Mutations in a nanobody modelled against an RNA 2',3'-cyclic phosphodiesterase

The nanobody covered a surface of short strands and loops on the RNA 2',3'-cyclic phosphodiesterase of Oceanisphaera avium, where arginines and lysines surrounded an aromatic patch and accessible backbone groups. All structures and binding outcomes here were computed, and none was measured.

Target sequence: MGLSCDYSRLFLAFPATELSESLSLLQDQLALPGRRVPVHQFHLTLRFLGALTPTQFDSLHRQLSGVRLAKFHLRLDNLGYFPKAQVAWLGPTRVPTALSTLYQELLLRCASLRLAKPHKAYRPHVSVYRNTPAPPRITISPLAFSPPYLALYNSTASEQGVHYEELARWPLVKS

Starting nanobody: QVQLQESGGGLVQPGGSLRLSCAASGTNVNSDDMGWYRQAPGKERELVASINAEDYPDYAESVEGRFTISRDNVKNTLYLQMNSLKPEDTAMYYCRDFEYGSWGQGTQVTVSS

This is the structural model for those sequences.
């Protein structure tokens, strides 16, 4: 039995809960106006999926469950900013090959399921502030990020803001 | 404090086009995940298009290839371009800001011959 079609804002991401203290300290140091990302929402997105039909969901779930997902280590050493979106983030200067390979593999699988293509090159990052002006240039102590699993989330909205419900997870394993 | 106001609805013949606008205040439309819903009489609201802060659009299967969601940072406005309209697209269309849970008041689209 497949999932209900009520799941309309799906995305694949690596939860960044291991970094919550360090990211909160960075948020304190920056003290930017706008919205601080809540500590329970820190994550590094692999791919936004949107709405999936039950067939698309089941096929993607089976495919991810049937492959080994390689562990990677990420060095978050760049405080960046998307000026159009007004989002401040922390990300790597260099993307590990395992992560870029996983992303490219996922692009092919999503294309075979007729999912819309992303319009931009993949830039992995962890958002720390939204609706904010550009942060000042500061020296960042690099953060090591070695997520233990990939998760599938559904994003739901309420009067209290956005909530991420985890629907599935897949461990990342040594190669 | 976030306010959304839709416009651009109207009466149109099958096969026609409309562009809906959603003017926002109290937030930057490019910072937030945003969406368009519709509600036909006697039915529940359904999400027809969304766009996340990374400009990734997504569409309900019933409108894929016909509708395009976009936004303009300068005007702080979300758009829904609706082409090849069908009678089943007749509904009240609502803009939503997912980060605040805010809704607009709606704009009526009626597709009939």
């Amino acid at each position: 039995m497949g999932l209900s079609c009520d799941y309309s804002r799906l995305f694949l991401a690596f939860p960044a809960t291991e970094l919550s203290e360090s990211l909160s300290l960075l948020q304190d140091q920056l003290a930017l106006p706008g919205r601080r990302v809540p500590v329970h929402q820190f994550h590094l997105t692999l791919r936004f999926l949107g709405a999936l039909t039950p067939t698309q969901f089941d096929s993607l779930h089976r495919q991810l469950s049937g492959v080994r997902l390689a562990k990677f280590h990420l060095r978050l050493d760049n405080l960046g900013y998307f000026p159009k979106a007004q989002v401040a983030w922390l990300g790597p200067t260099r993307v590990p090959t395992a992560l870029s390979t996983l992303y490219q593999e996922l692009l092919l699988r999503c294309a075979s399921l007729r999912l819309a293509k992303p319009h931009k090159a993949y830039r992995p990052h962890v958002s720390v502030y939204r609706n904010t002006p550009a942060p000042p240039r500061i020296t960042i102590s690099p953060l090591a990020f070695s997520p233990p699993y990939l998760a599938l989330y559904n994003s739901t909205a309420s009067e209290q803001g956005v909530h991420y419900e985890e629907l599935a997870r897949w461990p990342l394993v040594k190669s | 404090q976030v306010q959304l106001q839709e416009s651009g609805g109207g009466l149109v013949q099958p096969g026609g086009s409309l562009r809906l606008s959603c003017a926002a205040s109290g937030t930057n439309v490019n910072s937030d995940d945003m969406g368009w819903y519709r509600q036909a009489p006697g039915k529940e609201r359904e999400l027809v298009a969304s766009i996340n802060a990374e400009d990734y659009p997504d569409y309900a299967e019933s409108v894929e290839g016909r509708f395009t969601i976009s936004r303009d940072n300068v005007k702080n406005t979300l758009y829904l371009q609706m082409n090849s309209l069908k009678p089943e697209d007749t509904a009240m269309y609502y803009c939503r800001d997912f980060e605040y849970g805010s809704w607009g008041q709606g704009t009526q689209v009626t597709v009939s011959s």

Residues are numbered sequentially along each chain, not by an antibody scheme. Initially, the binder's CDR1 loop met target residues Lys84 to Gln86, Arg130 and Asn131, and its Asp32 and Asp33 formed salt bridges with target Arg35 and Arg9. CDR2 covered the target strand around Phe48, while CDR3 reached Arg9, Arg35 and Ala157. Each design was made from, and compared with, the best so far, called the baseline.

(1) With p.Ala53Leu in CDR2 and p.Arg96Lys and p.Tyr100Phe in CDR3, predicted affinity fell sharply. Binder Ala53 had grazed target Ala85 and Arg130, Arg96 had rested on target Ala157, and Tyr100 on target Arg35. No reliable complex emerged. Leucine may have crowded its site, but the three effects could not be separated.

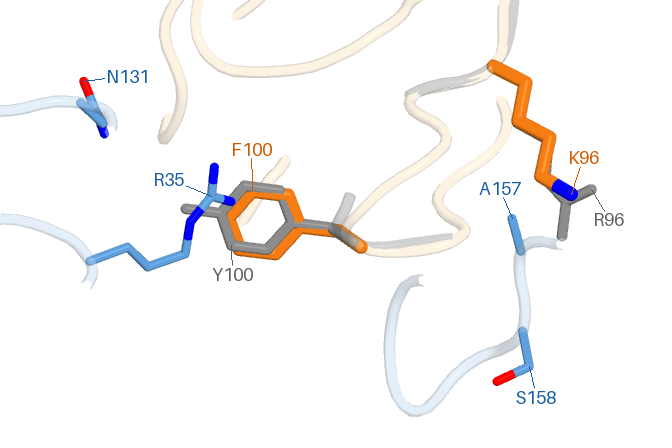
Binder p.Tyr100Phe and p.Arg96Lys, laid onto the baseline pose near target Arg35 and Ala157, with old side chains gray, new ones orange and target residues blue. Each close-up shows one of several predicted models, with close polar atoms joined by dashes; the text counts only contacts that most of the models share.

(2) The single CDR1 mutation p.Ser31Asp was expected to give a much weaker binder. Serine had hydrogen-bonded to the backbone of target Ala85 and Asn131 and, through its own backbone, to Arg130. Aspartate could not be placed with confidence. It is larger and lacks serine's hydrogen-bond-donating hydroxyl, which probably made it unsuitable for this close fit.

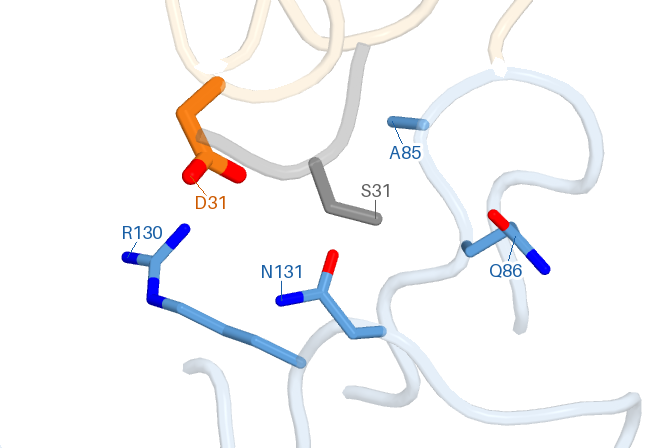
Binder p.Ser31Asp with target Ala85, Arg130 and Asn131.

(3) Combining p.Asn30Lys in CDR1 with p.Asn52Phe in CDR2 made the modelled interface deteriorate severely. Binder Asn30 had lain against target Lys84, and Asn52 had only brushed target Phe48. Both replacements added bulk, but without a dependable pose neither could be singled out.

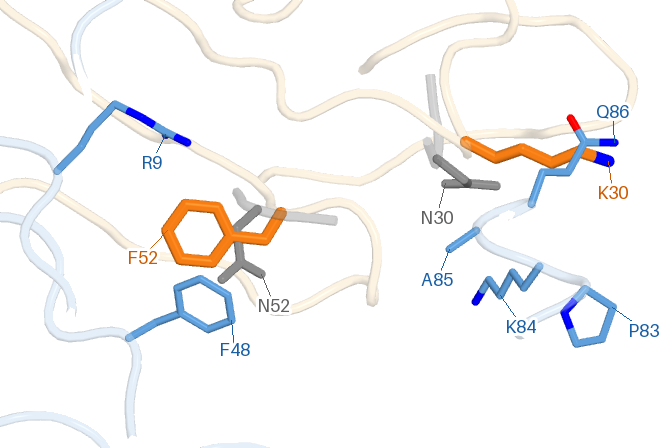
Binder p.Asn30Lys and p.Asn52Phe near target Lys84 and Phe48.

(4) Predicted affinity rose greatly when p.Asn30Lys was paired with p.Asp58Ser in CDR2. Binder Lys30 kept the contact with target Lys84 and added Gln86. Ser58, like the aspartate, lay on target Gly50 and hydrogen-bonded to the Ala51 backbone, but it also bonded to the Ser8 backbone. Binder Glu54 gained contact with target Phe48, and Tyr56 with Leu49. A small neutral hydroxyl may have seated CDR2 better, although neither mutation was tested alone. This design became the baseline.

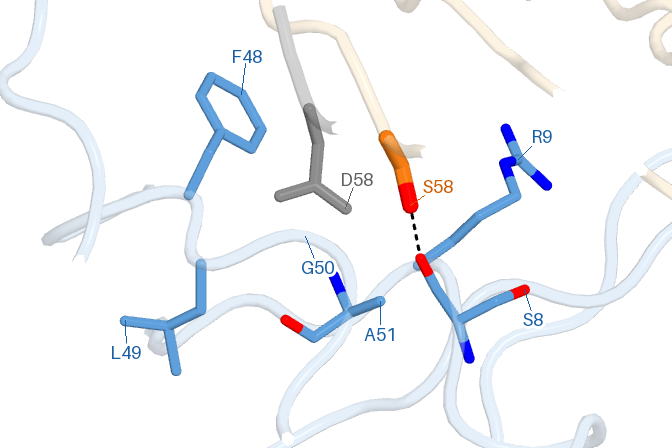
Binder p.Asp58Ser with target Ser8, Gly50 and Ala51.

(5) After p.Glu54Phe in CDR2, predicted affinity was essentially unchanged. The ring traded glutamate's contact with target Phe48 for Phe82 and Ala85. Meanwhile, binder Ser31 lost its packing on target Asn131, Asn52 its packing on Phe48, and Tyr56 its hydrogen bond to Leu49. Gains and losses apparently cancelled, and the baseline was retained.

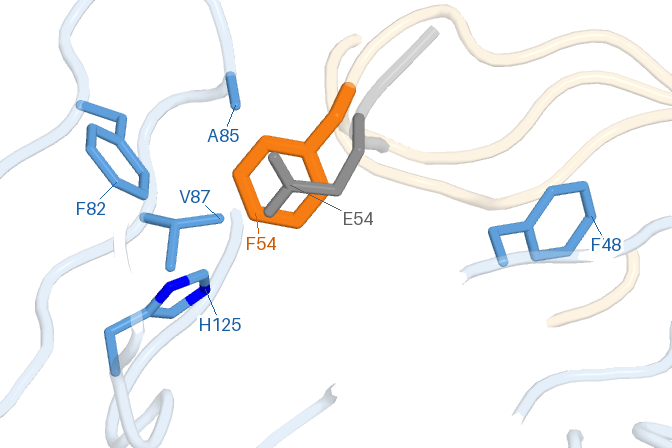
Binder p.Glu54Phe among target Phe48, Phe82 and Ala85.

(6) The design carrying p.Ser31Gln in CDR1 and p.Tyr56Ala in CDR2 was expected to be a far weaker binder. Ser31 had fitted against target Ala85 and Asn131, while Tyr56 had covered target Phe48 and Leu49 and hydrogen-bonded to their backbone. No credible pose remained. Either overfilling the serine site or removing the aromatic ring could have been responsible.

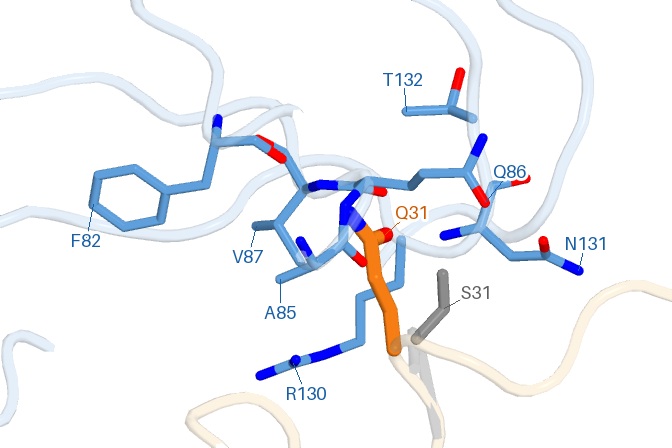
Binder p.Ser31Gln laid onto the baseline pose beside target Ala85, Arg130 and Asn131.

(7) Two CDR3 mutations, p.Arg96Leu and p.Glu99Asp, lowered predicted affinity steeply. Binder Arg96 had touched target Ala157 and hydrogen-bonded to the Ser158 backbone, and Glu99 had formed a salt bridge with target Arg35. The new arrangement was uncertain. Aspartate preserved the charge, whereas leucine cannot make a side-chain hydrogen bond, so position 96 was the likelier cause.

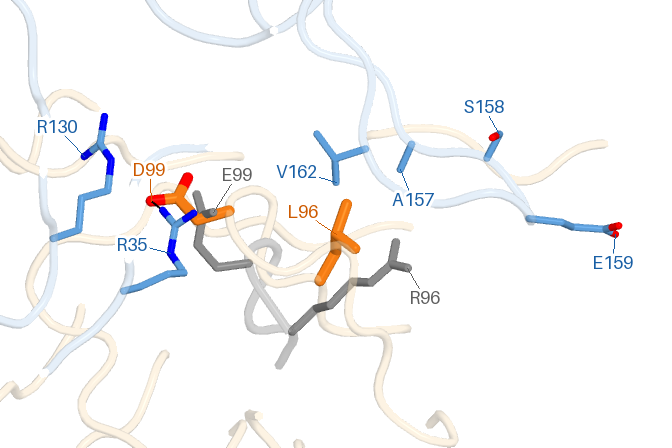
Binder p.Glu99Asp and p.Arg96Leu near target Arg35, Ala157 and Ser158.

(8) The modelled interface deteriorated markedly with p.Glu99Lys alone. The salt bridge to target Arg35 disappeared, and the nanobody adopted another pose, in which Lys99 only skimmed target Arg62 and Gly66. Replacing attraction to Arg35 with repulsion plausibly explained the move.

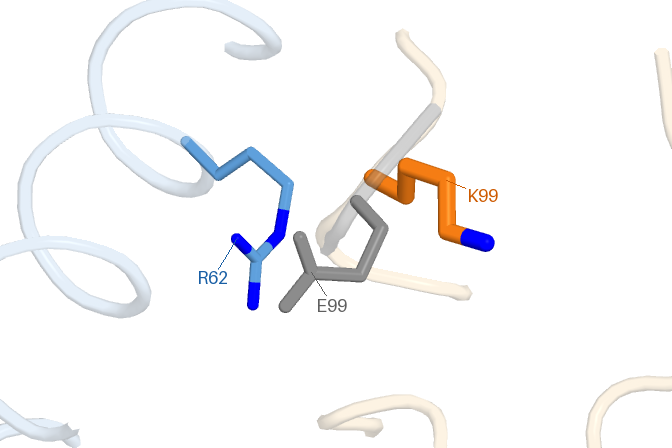
Binder p.Glu99Lys near target Arg62, with the old binder laid onto the new pose.

(9) Together, p.Thr27Val and p.Lys30Ser in CDR1 and p.Glu99Asp in CDR3 were expected to give a stronger binder. Val27, like threonine, scarcely reached target Asn131. Ser30 gave up lysine's packing on target Lys84 and Gln86, only grazing Lys84 and Ala85, while Asp99 kept the salt bridge to Arg35. Binder Asn28 gained a hydrogen bond to the target Lys84 backbone, and Tyr100 regained contact with Arg35. Removing a positive charge beside Lys84 may have helped, but no mutation was isolated. All three entered the baseline.

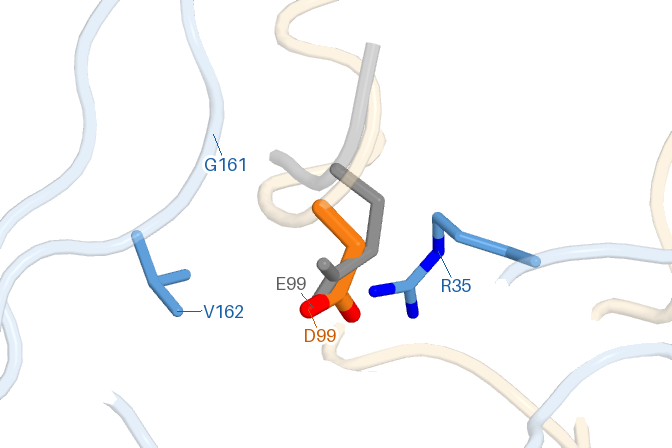
Binder p.Glu99Asp beside target Arg35.

(10) Introduced alone, p.Asn52Phe raised predicted affinity and was carried forward. Asparagine had packed against target Phe48, whereas phenylalanine contacted both Phe48 and Arg9, and binder Ser50 gained a hydrogen bond to Arg9. An aromatic ring can pack against both another ring and an arginine, which probably suited this site. The same mutation had appeared in design 3, so its effect evidently depended on the surrounding sequence.

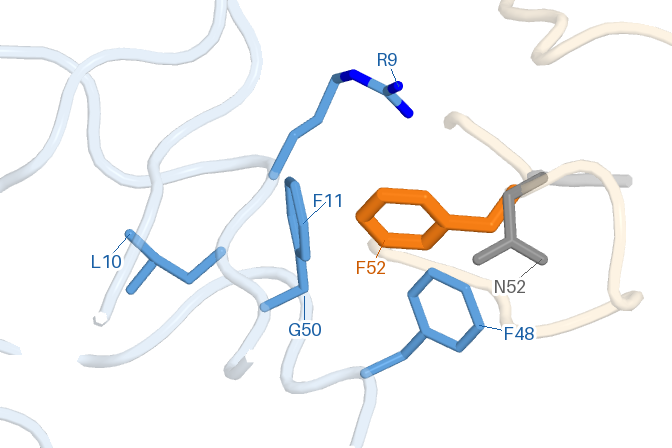
Binder p.Asn52Phe with target Arg9 and Phe48.

(11) A large fall in predicted affinity followed p.Ser30Gln, p.Ser50Asn and p.Asp99Lys, one in each CDR. Binder Ser30 had made little contact, but Ser50 had hydrogen-bonded to target Arg9 and Asp99 had paired with Arg35. No trustworthy pose was obtained. Given design 8, the charge reversal may have sufficed.

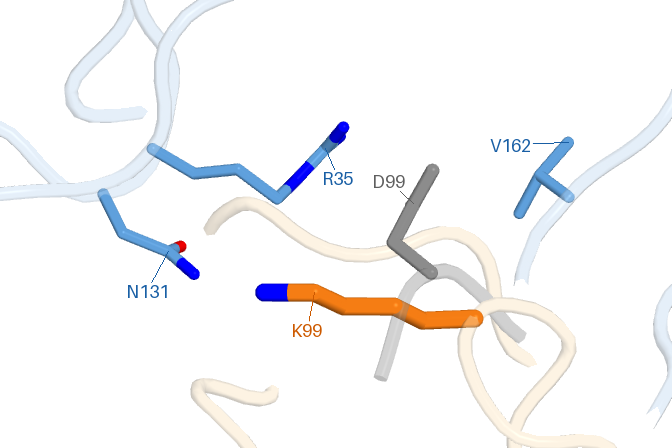
Binder p.Asp99Lys near target Arg35.

(12) With p.Phe52Leu in CDR2 and p.Arg96His and p.Phe98Leu in CDR3, the modelled interface deteriorated badly. Both phenylalanines had rested on target Arg9, and Arg96 had bonded to the target Ser158 backbone. The complex could not be modelled reliably. Losing two flat rings or arginine's reach was a plausible cause, though their shares were unknown.

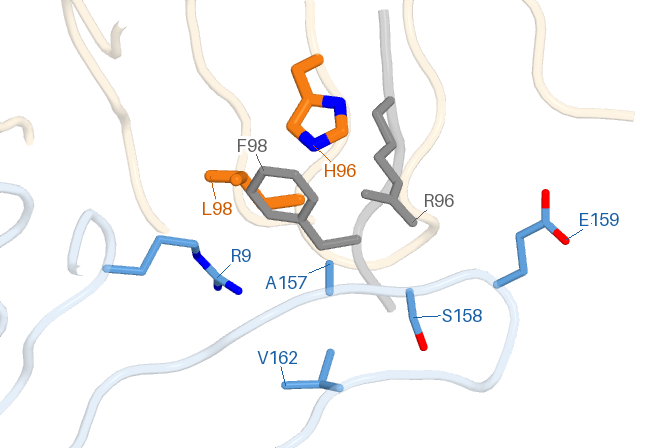
Binder p.Phe98Leu and p.Arg96His near target Arg9, Ala157 and Ser158.

(13) The CDR2 mutation p.Phe52Asp was expected to yield a much weaker binder. Aspartate still touched target Phe48 but lost Arg9, forming no salt bridge despite the opposite charge. Binder Ser50 and Ser58 lost their hydrogen bonds to target Arg9 and Ser8, and Glu54 left Phe48. New contacts from binder Leu47 to target Ser8 and from Tyr56 to Lys117 did not compensate. The site appeared to favor a ring over a carboxylate.

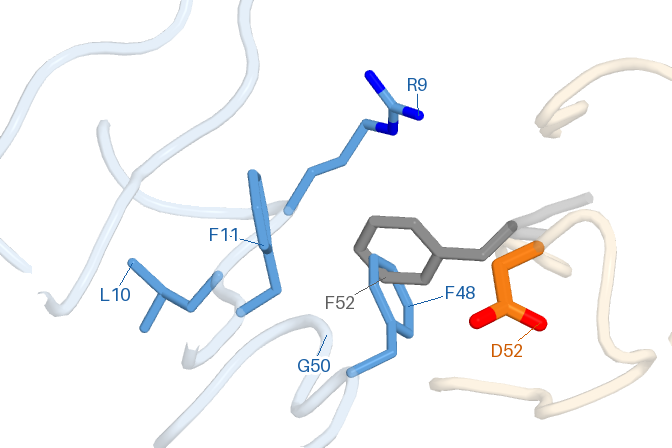
Binder p.Phe52Asp with target Arg9 and Phe48.

(14) Predicted affinity dropped heavily with p.Phe52Tyr and p.Asp55Gln, both in CDR2. Binder Phe52 had contacted target Arg9 and Phe48, and Asp55 had by then formed a salt bridge with target Lys120. No convincing pose was found. The added hydroxyl, the lost charge or both may have contributed.

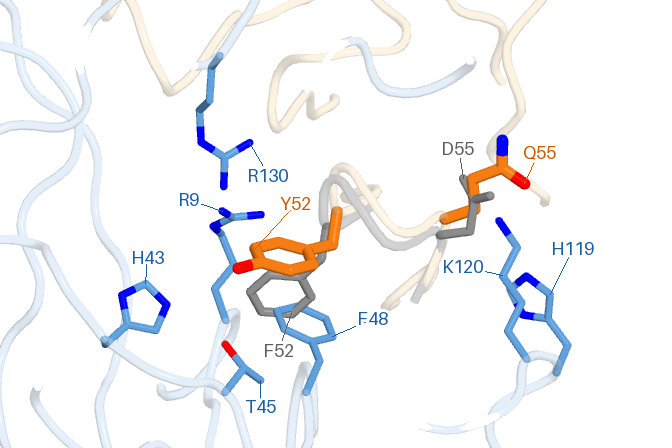
Binder p.Phe52Tyr and p.Asp55Gln near target Arg9, Phe48 and Lys120.

(15) On its own, p.Ser58Phe in CDR2 caused the modelled interface to deteriorate drastically. Serine had sat on target Gly50 and bonded to the Ser8 and Ala51 backbone. Phenylalanine gave no well-defined complex, probably because it was too bulky and could not make those bonds.

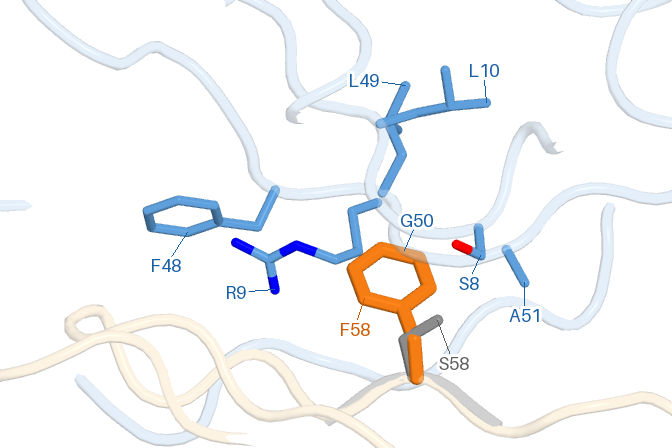
Binder p.Ser58Phe laid onto the baseline pose beside target Ser8, Gly50 and Ala51.

(16) When p.Phe52Tyr accompanied p.Glu54Asn in CDR2, predicted affinity fell. Tyrosine kept target Phe48, added Gly50 and hydrogen-bonded to the Leu10 and Gly50 backbone, but left Arg9. Binder Ser50 also lost its bond to Arg9, while Tyr56 gained target Lys117. Asn54 touched Phe48 as glutamate had. The new bonds may not have repaid the loss of Arg9, although removing the charge at position 54 could also have mattered.

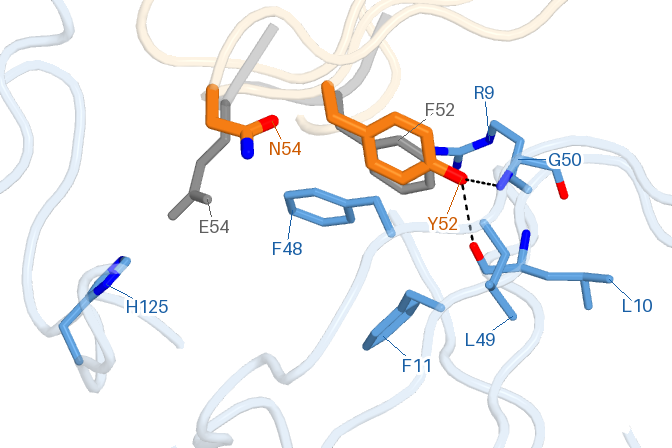
Binder p.Phe52Tyr and p.Glu54Asn with target Arg9, Leu10, Phe48 and Gly50.

Design 10 was the best overall, carrying p.Thr27Val, p.Asn30Ser, p.Asn52Phe, p.Asp58Ser and p.Glu99Asp relative to the start. Its interface was modelled confidently, and it was expected to be a far stronger binder than the starting nanobody.

Final sequence: QVQLQESGGGLVQPGGSLRLSCAASGVNVSSDDMGWYRQAPGKERELVASIFAEDYPSYAESVEGRFTISRDNVKNTLYLQMNSLKPEDTAMYYCRDFDYGSWGQGTQVTVSS

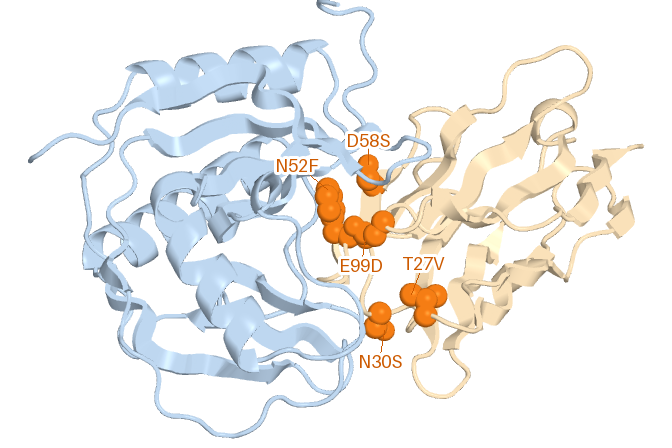
The final complex, with the target pale blue, the binder pale orange and side chains differing from the start as orange spheres.

The predictions favored a binder that met the target's basic residues with acids: Asp32 and an acidic residue 99 at Arg35, Asp33 at Arg9, and Asp55 at Lys120. They favored phenylalanine at binder position 52, against target Arg9 and Phe48, and small hydroxyl-bearing serines at 31 and 58, against target backbone. Binder Ser50, Tyr56, Arg96 and Phe98 also carried the interface, though each was changed only alongside other mutations, and the acids at 32 and 33 were never varied. Positions 30 and 54 appeared more tolerant. The clearest changes to avoid were lysine at 99, aspartate at 31 or 52, and a bulky ring at 58.